The target is a peptidase C2 calpain domain-containing protein from Bilateria.

Target sequence: MKSLRSCYLKSHKNNMFGLRRREETLRVVECVVIDVSLQQVYSGCKFSFSKIPTPFTHTKRINGQWKGPSAGGCGNYKDSYKHNPIYQFNLERPGPVLIELRGSRQYSVGFEMVTVSTVVEPGPAGHPKKNSGDYRCGFCYMEADHVPAGIYNVIPTTFLPKQEGPFFLDFSSATPLKVSQLQ

Starting minibinder sequence: MRIEIIFDGENVKVKVENDDGESVSSEKILDDDDPVFDADLELDDVDVFVFIVKDGDDYDILVNVWD

Predicted starting complex, target first:
């Protein structure tokens, strides 16, 4: 059984006075080295990288597809949008969540996350993220530091209707989660 | 096994190399008009996905490994 590990890195450009001298005489190439355990990250002098702490110890990969009526496109296409695949996840305790969608690079992909119910939640302010942001070719994601315990529907789509193909939809959390397909 | 991300001007290369020196790689030139690179690589039954977004002189990087 394959297991998923994820690592997030953010770059920060280092002080440039030394790089300025090197750029005048040498082409500067930076290398980030990561072992596959994702525990060790090494970088050169031009950039510093920090590993973003991730408490994701529970993961689920969904293998799905957009085909026929289920290739409904994004929310701008109201007549067909309702036919997209829908996955429901149940988060038993509040915590961080990462949702990743990967499909063909031939089209843009995105998803929405719709709250079905939450446990003891003060008002709507308890819903930190609702979608993957802008549609992107082949891959998109949403990371939230705090998602209330509850039940959520995730609707992966391509941007346009009738764009067909397989996708991976990956759920990661620090607390137990369950994922089922509604349609 | 290791993952190298090599930044050479606007060219970004992702390389996966095993302990025997075998490797697979993918590369792309990133700029403000085309700032997204994803590399989907497999070596020795290990799947590596690297997603990179350029934001000016900075990069946001996601690395996924299935083994």
């Amino acid at each position: 059984m394959k297991s998923l590990r994820s690592c997030y890195l953010k770059s920060h450009k280092n002080n440039m006075f030394g790089l300025r001298r090197r750029e005048e005489t040498l082409r500067v190439v930076e290398c980030v080295v990561i072992d596959v355990s994702l525990q060790q990250v090494y970088s050169g002098c031009k950039f510093s990288f920090s590993k973003i702490p991730t408490p994701f110890t529970h993961t689920k990969r969904i293998n799905g597809q957009w085909k026929g009526p289920s290739a409904g496109g994004c929310g701008n296409y109201k007549d067909s949008y309702k036919h997209n695949p829908i996955y429901q996840f149940n988060l038993e305790r509040p915590g961080p969540v990462l949702i990743e969608l990967r499909g063909s690079r031939q089209y843009s992909v995105g998803f929405e996350m719709v709250t079905v119910s939450t446990v003891v939640e003060p008002g709507p302010a308890g819903h930190p993220k609702k979608n993957s942001g802008d549609y992107r070719c082949g891959f998109c994601y949403m990371e939230a530091d705090h998602v209330p315990a509850g039940i959520y529907n995730v609707i992966p789509t391509t941007f346009l209707p009738k764009q067909e193909g397989p996708f991976f939809l990956d759920f990661s959390s620090a607390t137990p989660l369950k994922v089922s397909q509604l349609q | 096994m290791r993952i190298e991300i090599i930044f050479d001007g606007e060219n970004v290369k992702v390389k996966v190399e095993n302990d025997d020196g075998e490797s697979v790689s993918s590369e792309k030139i990133l700029d403000d008009d085309d700032p997204v690179f994803d590399a989907d690589l497999e070596l020795d039954d290990v799947d590596v996905f690297v997603f990179i977004v350029k934001d000016g002189d900075d990069y946001d990087i996601l690395v996924n490994v299935w083994d």

All structures and outcomes here come from computed predictions, not from measurements.

Should you expect the binder replacements E4->D, F49->P and D60->H to boost binding? The starting design, our first reference, has no reliable placement on the target, so its contacts are unknown. No, expect a decline. Proline lacks the backbone NH used in strand pairing and may disrupt strand 5, though this round cannot single it out.

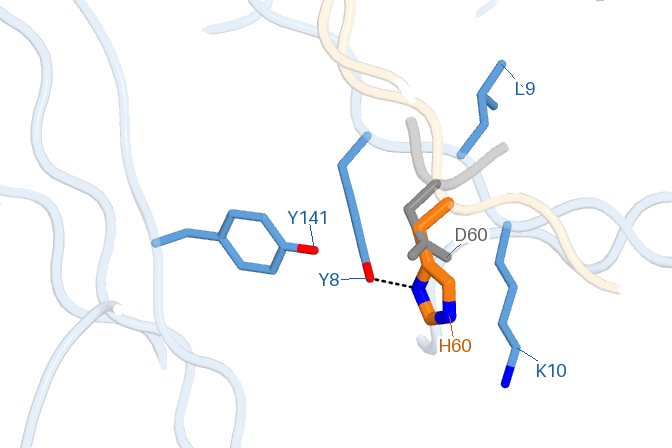
Binder D60->H near target Y8, L9, K10 and Y141, with the old side chain gray, the new one orange and target residues blue. Here and below, any dashes link polar atoms that lie close in one sampled model; the discussion ignores those that don't recur across predictions.

Is it true that M1->A, I6->A, N64->K and V65->S would leave binding unaffected? Yes, predicted binding is essentially the same, and the reference stays. Several hydrophobic side chains shrink, but with neither design convincingly docked, this says little about their value.

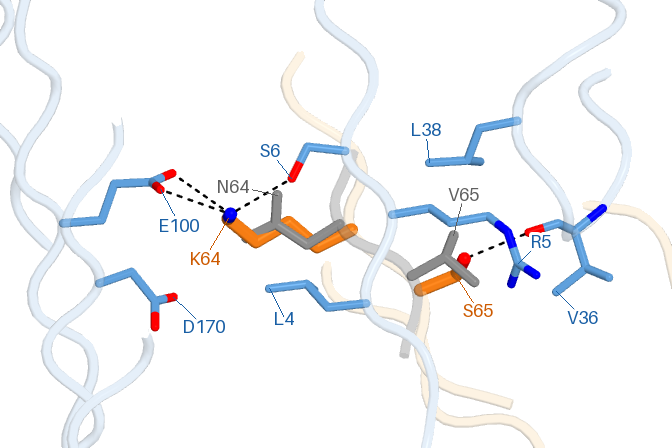
Binder N64->K and V65->S near target L4, S6, V36, L38 and E100.

In which direction do E4->L, F7->Y and W66->F push binding? Downward, by prediction. Strand 1 loses a charge and gains a hydroxyl, and strand 6 gets a smaller ring, but there are no dependable contacts to explain the decline.

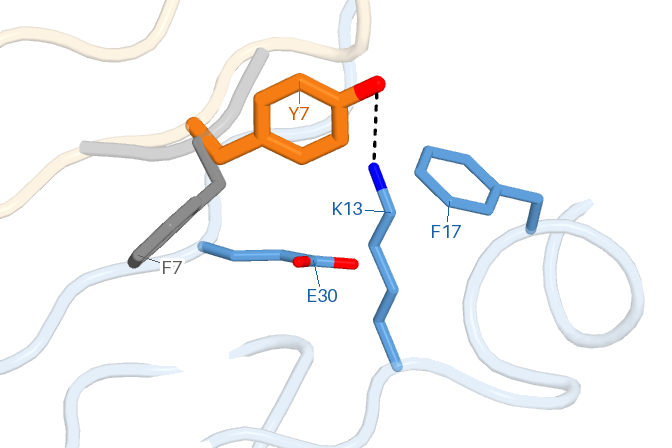
Binder F7->Y near target K13, F17 and E30, with the old binder laid onto the new pose.

Should you expect I6->A, D47->L and I61->L to leave binding intact, or change it? Expect a change for the worse. The binder's placement is still uncertain, so the cause is unclear, and the starting design remains the reference.

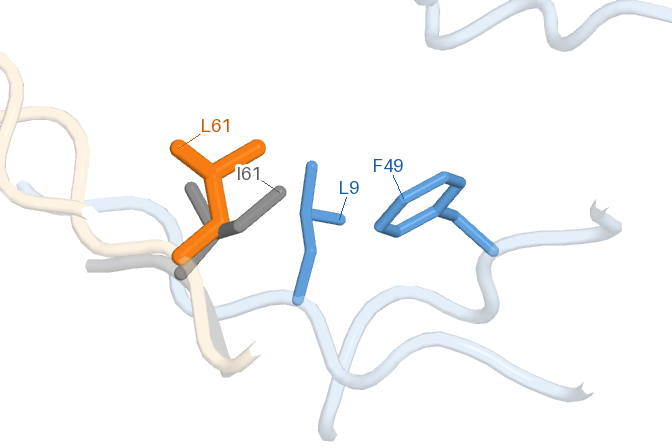
Binder I61->L beside target L9 and F49.

Are S26->E, F51->R and N64->Q expected to increase affinity for the target? Yes, an increase is expected, and this design becomes the reference.

A well-defined complex appears, with binder strands 1 and 6 pairing backbone to backbone with target strands. Binder Q64 rests against target L4 and S6 and hydrogen-bonds to S6 and E100, perhaps because glutamine reaches farther than asparagine. Binder R51 lies against target Y141, while binder E26 makes no lasting contact. The gain belongs to the replacements as a group.

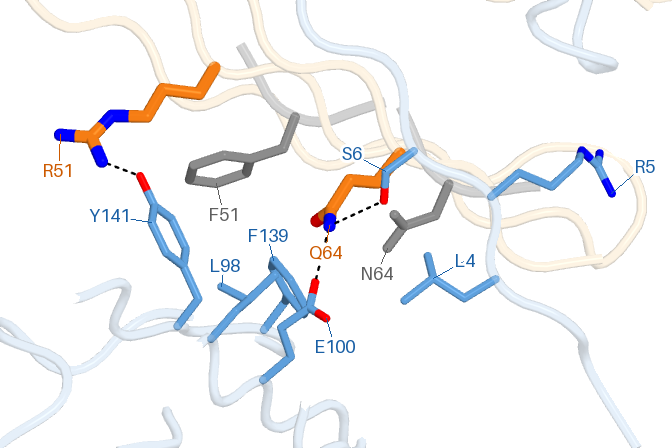
Binder N64->Q and F51->R among target L4, S6, E100, F139 and Y141.

Should you expect a boost from D40->E, D45->R and I61->A? In the reference, binder D40 forms salt bridges with target R102 and R105, and binder D45 with target K2. Binder I61 nestles against target L9 and F49.

No, expect binding to decline. The model no longer settles on a placement. Arginine at position 45 may repel target K2, and alanine probably leaves a gap where isoleucine covered a hydrophobic patch.

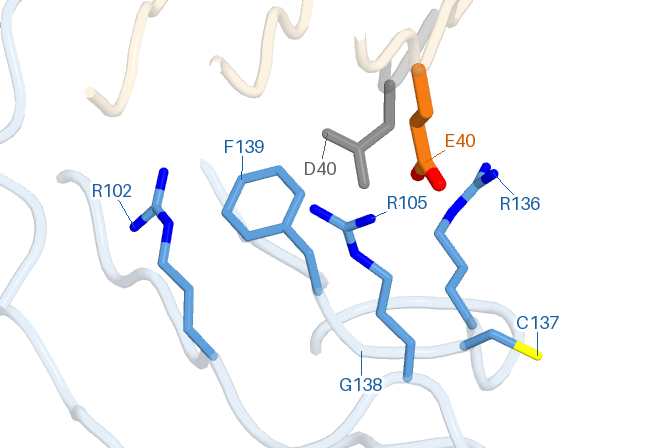
Binder D40->E near target R102, R105, R136 and F139.

Is it true that I5->M, E42->D and D67->E would make no difference to binding? Binder I5 pairs its backbone with target V32, and binder E42 forms a salt bridge with target R105. Binder D67 hydrogen-bonds to target S3 and pairs its charge with target R5.

No, predicted binding drops, and the docking becomes uncertain. Both acids keep their charge, but their altered reach may matter, as may the loss of isoleucine's strand-favoring branched shape.

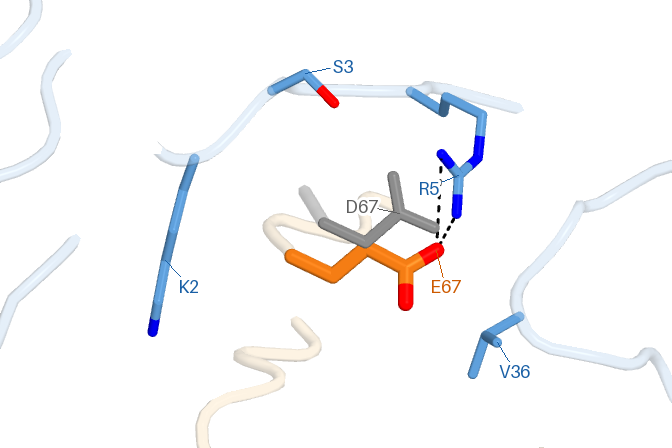
Binder D67->E near target K2, S3, R5 and V36.

Which way do F7->Y, D58->N, Y59->N and L62->S push binding? Binder F7 touches target V32, F47 and F49, and binder D58 hydrogen-bonds to the backbone of target K13. Binder Y59 and L62 lean on target F47 and Y8, respectively.

Steeply downward, in the prediction, with no clear complex left. Small polar residues at 59 and 62 probably cover the target's aromatic rings poorly, and a hydroxyl at 7 may be costly to bury.

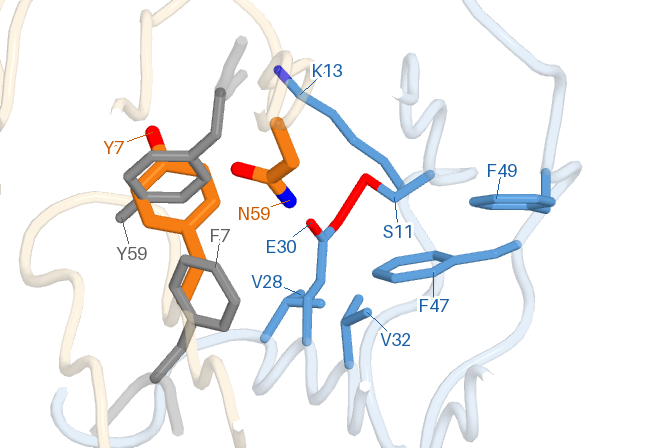
Binder F7->Y and Y59->N near target S11, V32, F47 and F49.

Would L41->Q, L62->V and V65->E leave binding intact, or change it? The backbone of binder L41 hydrogen-bonds to target R105, binder L62 meets target Y8, and binder V65 sits against target V36 and L38.

Modelled binding changes for the worse, and the placement becomes unreliable. One plausible cause is the charge of E65 beside hydrocarbon side chains that cannot compensate it, though the other replacements may contribute.

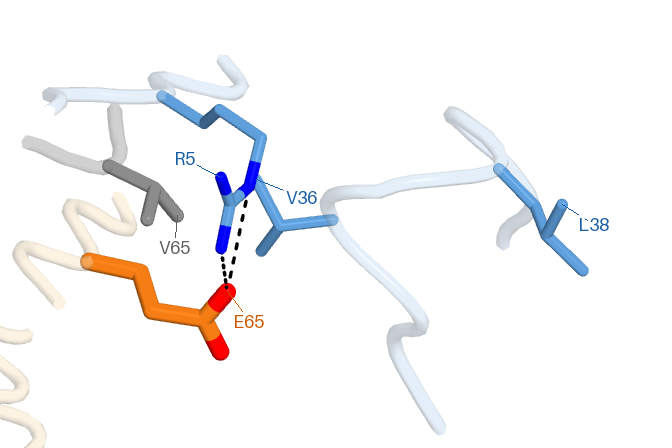
Binder V65->E beside target R5, V36 and L38.

Are F49->V, D58->Q and D67->E expected to raise affinity? Binder F49 lies against target F139 and Y141, binder D58 bonds to the backbone of target K13, and binder D67 engages target S3 and R5.

No, a decrease is expected, and no new contacts can be trusted. Valine may give up the aromatic packing while offering nothing in return, and the longer side chains at 58 and 67 may misalign their hydrogen bonds.

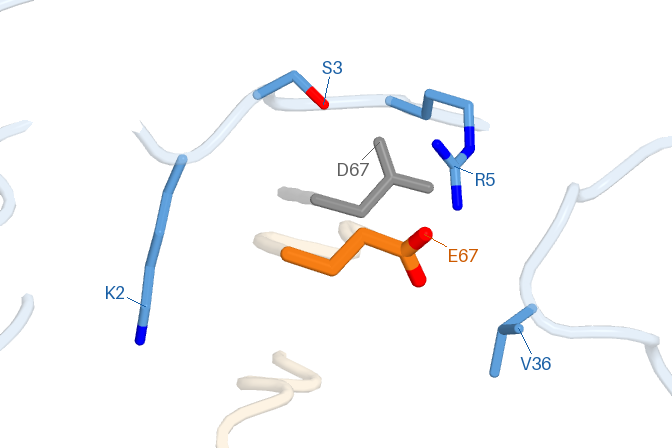
Binder D67->E with target K2, S3, R5 and V36.

Should you expect F7->Y, I61->K, V65->F and D67->E to boost binding? Binder F7 and I61 both touch target F49, binder V65 fits against target V36 and L38, and binder D67 forms a salt bridge with target R5.

No, expect a large decline, with no settled docking. Lysine would bring charge into a hydrophobic patch, and phenylalanine may crowd the space valine filled. F7->Y and D67->E keep appearing in losing designs, but neither has been tested alone.

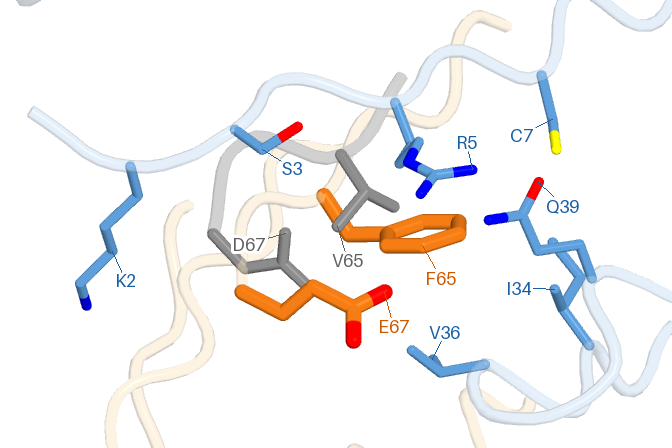
Binder V65->F and D67->E near target S3, R5, C7, I34 and V36.

Is it true that binding would be unaffected by M1->I, I3->V, D40->T and Y59->V? Binder M1 and I3 both contact target V36, binder D40 pairs with target R102 and R105, and binder Y59 rests on target F47.

No, computed binding falls sharply, and the complex loses definition. Threonine cannot form the salt bridges, and the smaller valines probably loosen the packing along both paired strands.

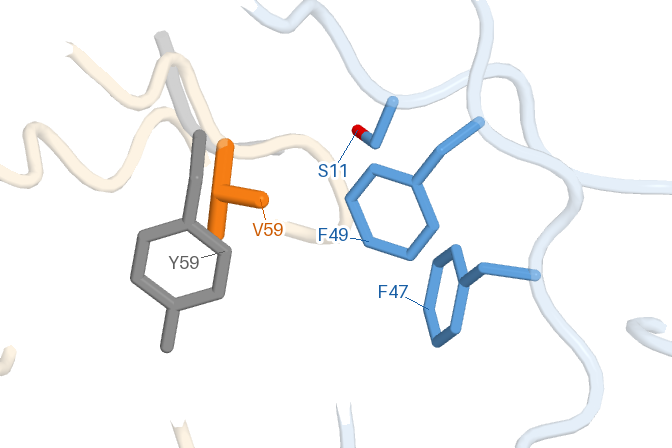
Binder Y59->V beside target S11, F47 and F49.

In which direction do E4->Y, D8->E, V53->I and D60->E move binding? Binder E4 touches target C31, and binder D8 and D60 form salt bridges with target R27 and K10, respectively. Binder V53 has no consistent target partner.

Downward, by prediction, so the design from the fifth round is still the reference. Without a dependable placement the reason is unclear. Longer acids may fit their partners less well, or isoleucine may disturb the binder's own packing.

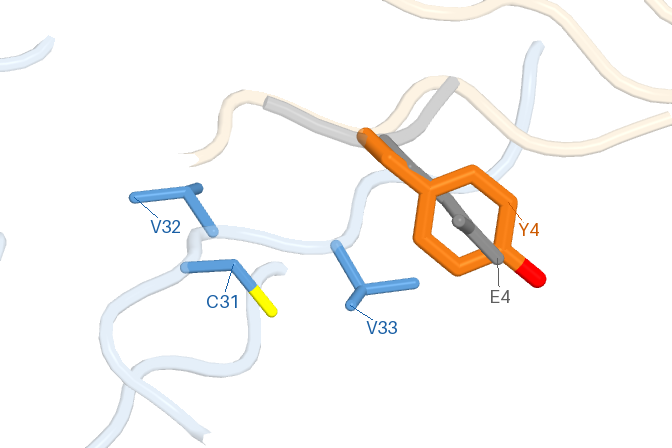
Binder E4->Y beside target C31, V32 and V33.

Should you expect D40->E, D45->S and F49->E to leave binding intact, or change it? Binder D40 pairs with target R102 and R105, binder D45 with target K2, and binder F49 lies against target F139 and Y141.

Expect a large change for the better, making this design the reference. Binder E49 forms salt bridges with target R61 and R102, despite the nearby negative charge of target D170. Binder E40 keeps the bridge to target R102, and binder S45 keeps only the backbone hydrogen bond to target K2. Elsewhere, binder E26 now pairs with target R105 and binder V36 meets target R136 and F139, while some contacts disappear, including the bridge from binder D38 to target R136.

Glutamate at 49 plausibly repays the lost aromatic packing with charge pairing, which valine could not do, although no round isolates it. D40->E also appeared in a losing design, so its companions matter.

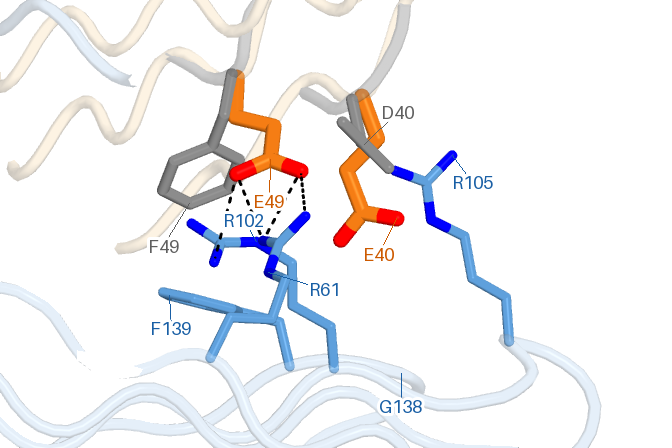
Binder D40->E and F49->E near target R61, R102, R105 and F139, with the old binder laid onto the new pose.

Are E4->Y, D8->E, N11->L and D38->M expected to increase affinity? Binder E4 touches target C31, binder D8 pairs with target R27 and touches target V29, and binder N11 has no regular target contact. Binder D38 forms a salt bridge with target R102 and lies against target F139.

Yes, an increase is expected, and these replacements are kept. Binder Y4 rests on target V33, binder E8 only grazes target R27, and binder L11 finds no steady partner. Binder M38 retains the contact with target F139 and a backbone hydrogen bond to target R105, but neither it nor binder E40 now bridges to target R102.

Better hydrophobic packing may outweigh the lost salt bridges. Since E4->Y and D8->E were also part of a losing round, the gain cannot be assigned to them or to any single replacement.

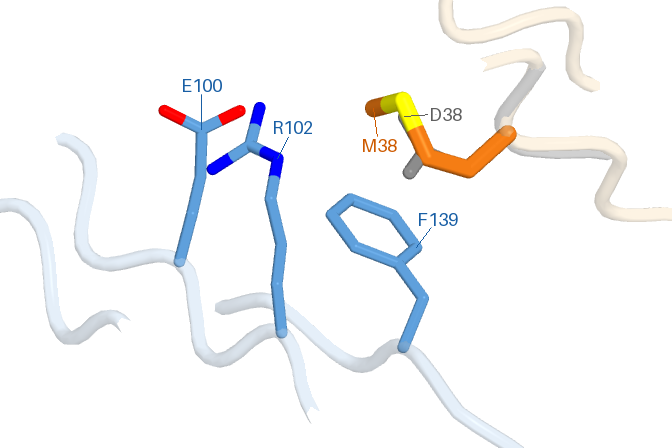
Binder D38->M near target E100, R102 and F139.

This last design is the best overall, with predicted binding far better than the start. It carries E4->Y, D8->E, N11->L, S26->E, D38->M, D40->E, D45->S, F49->E, F51->R and N64->Q.

Final sequence: MRIYIIFEGELVKVKVENDDGESVSEEKILDDDDPVFMAELELDSVDVEVRIVKDGDDYDILVQVWD

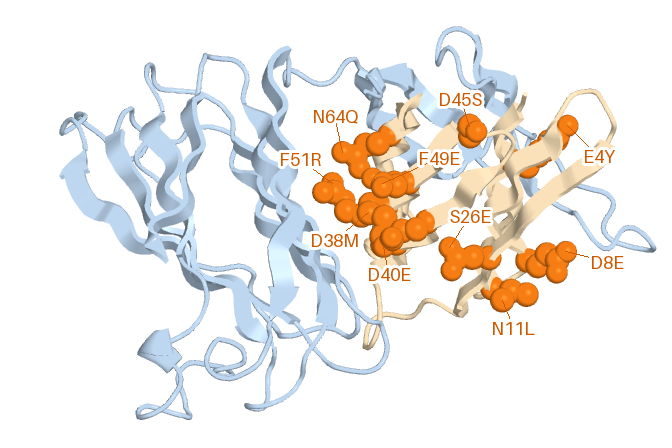
The whole final complex, with the target pale blue, the binder pale orange and side chains that differ from the start as orange spheres.

The predictions favor a binder that extends the target's sheets. Binder positions 1, 3, 5 and 7 pair with the target backbone from V36 to E30, and positions 59, 61, 63, 65 and 67 with that from S11 to S3. Along these strands, the favored binder side chains are largely hydrophobic: M1, I3 and V65 around target V36, F7 and I61 on target F49, Y59 on target F47, and L62 on target Y8.

Around this core, the predictions favor acids facing the target's basic residues: binder E49 at target R61 and R102, and binder E26, D47, D60 and D67 at target R105, K2, K10 and R5, respectively. Binder Q64 supplies hydrogen bonds to target E100 and R102, binder R51 pairs with target E143, and binder V36 and M38 cover target F139.

Because replacements always came in groups, the cautions are inferences. Avoid charge at binder positions 61 and 65, smaller side chains at 59, 61 and 62, and proline within a strand, and do not assume that mild replacements such as F7->Y or D67->E are harmless.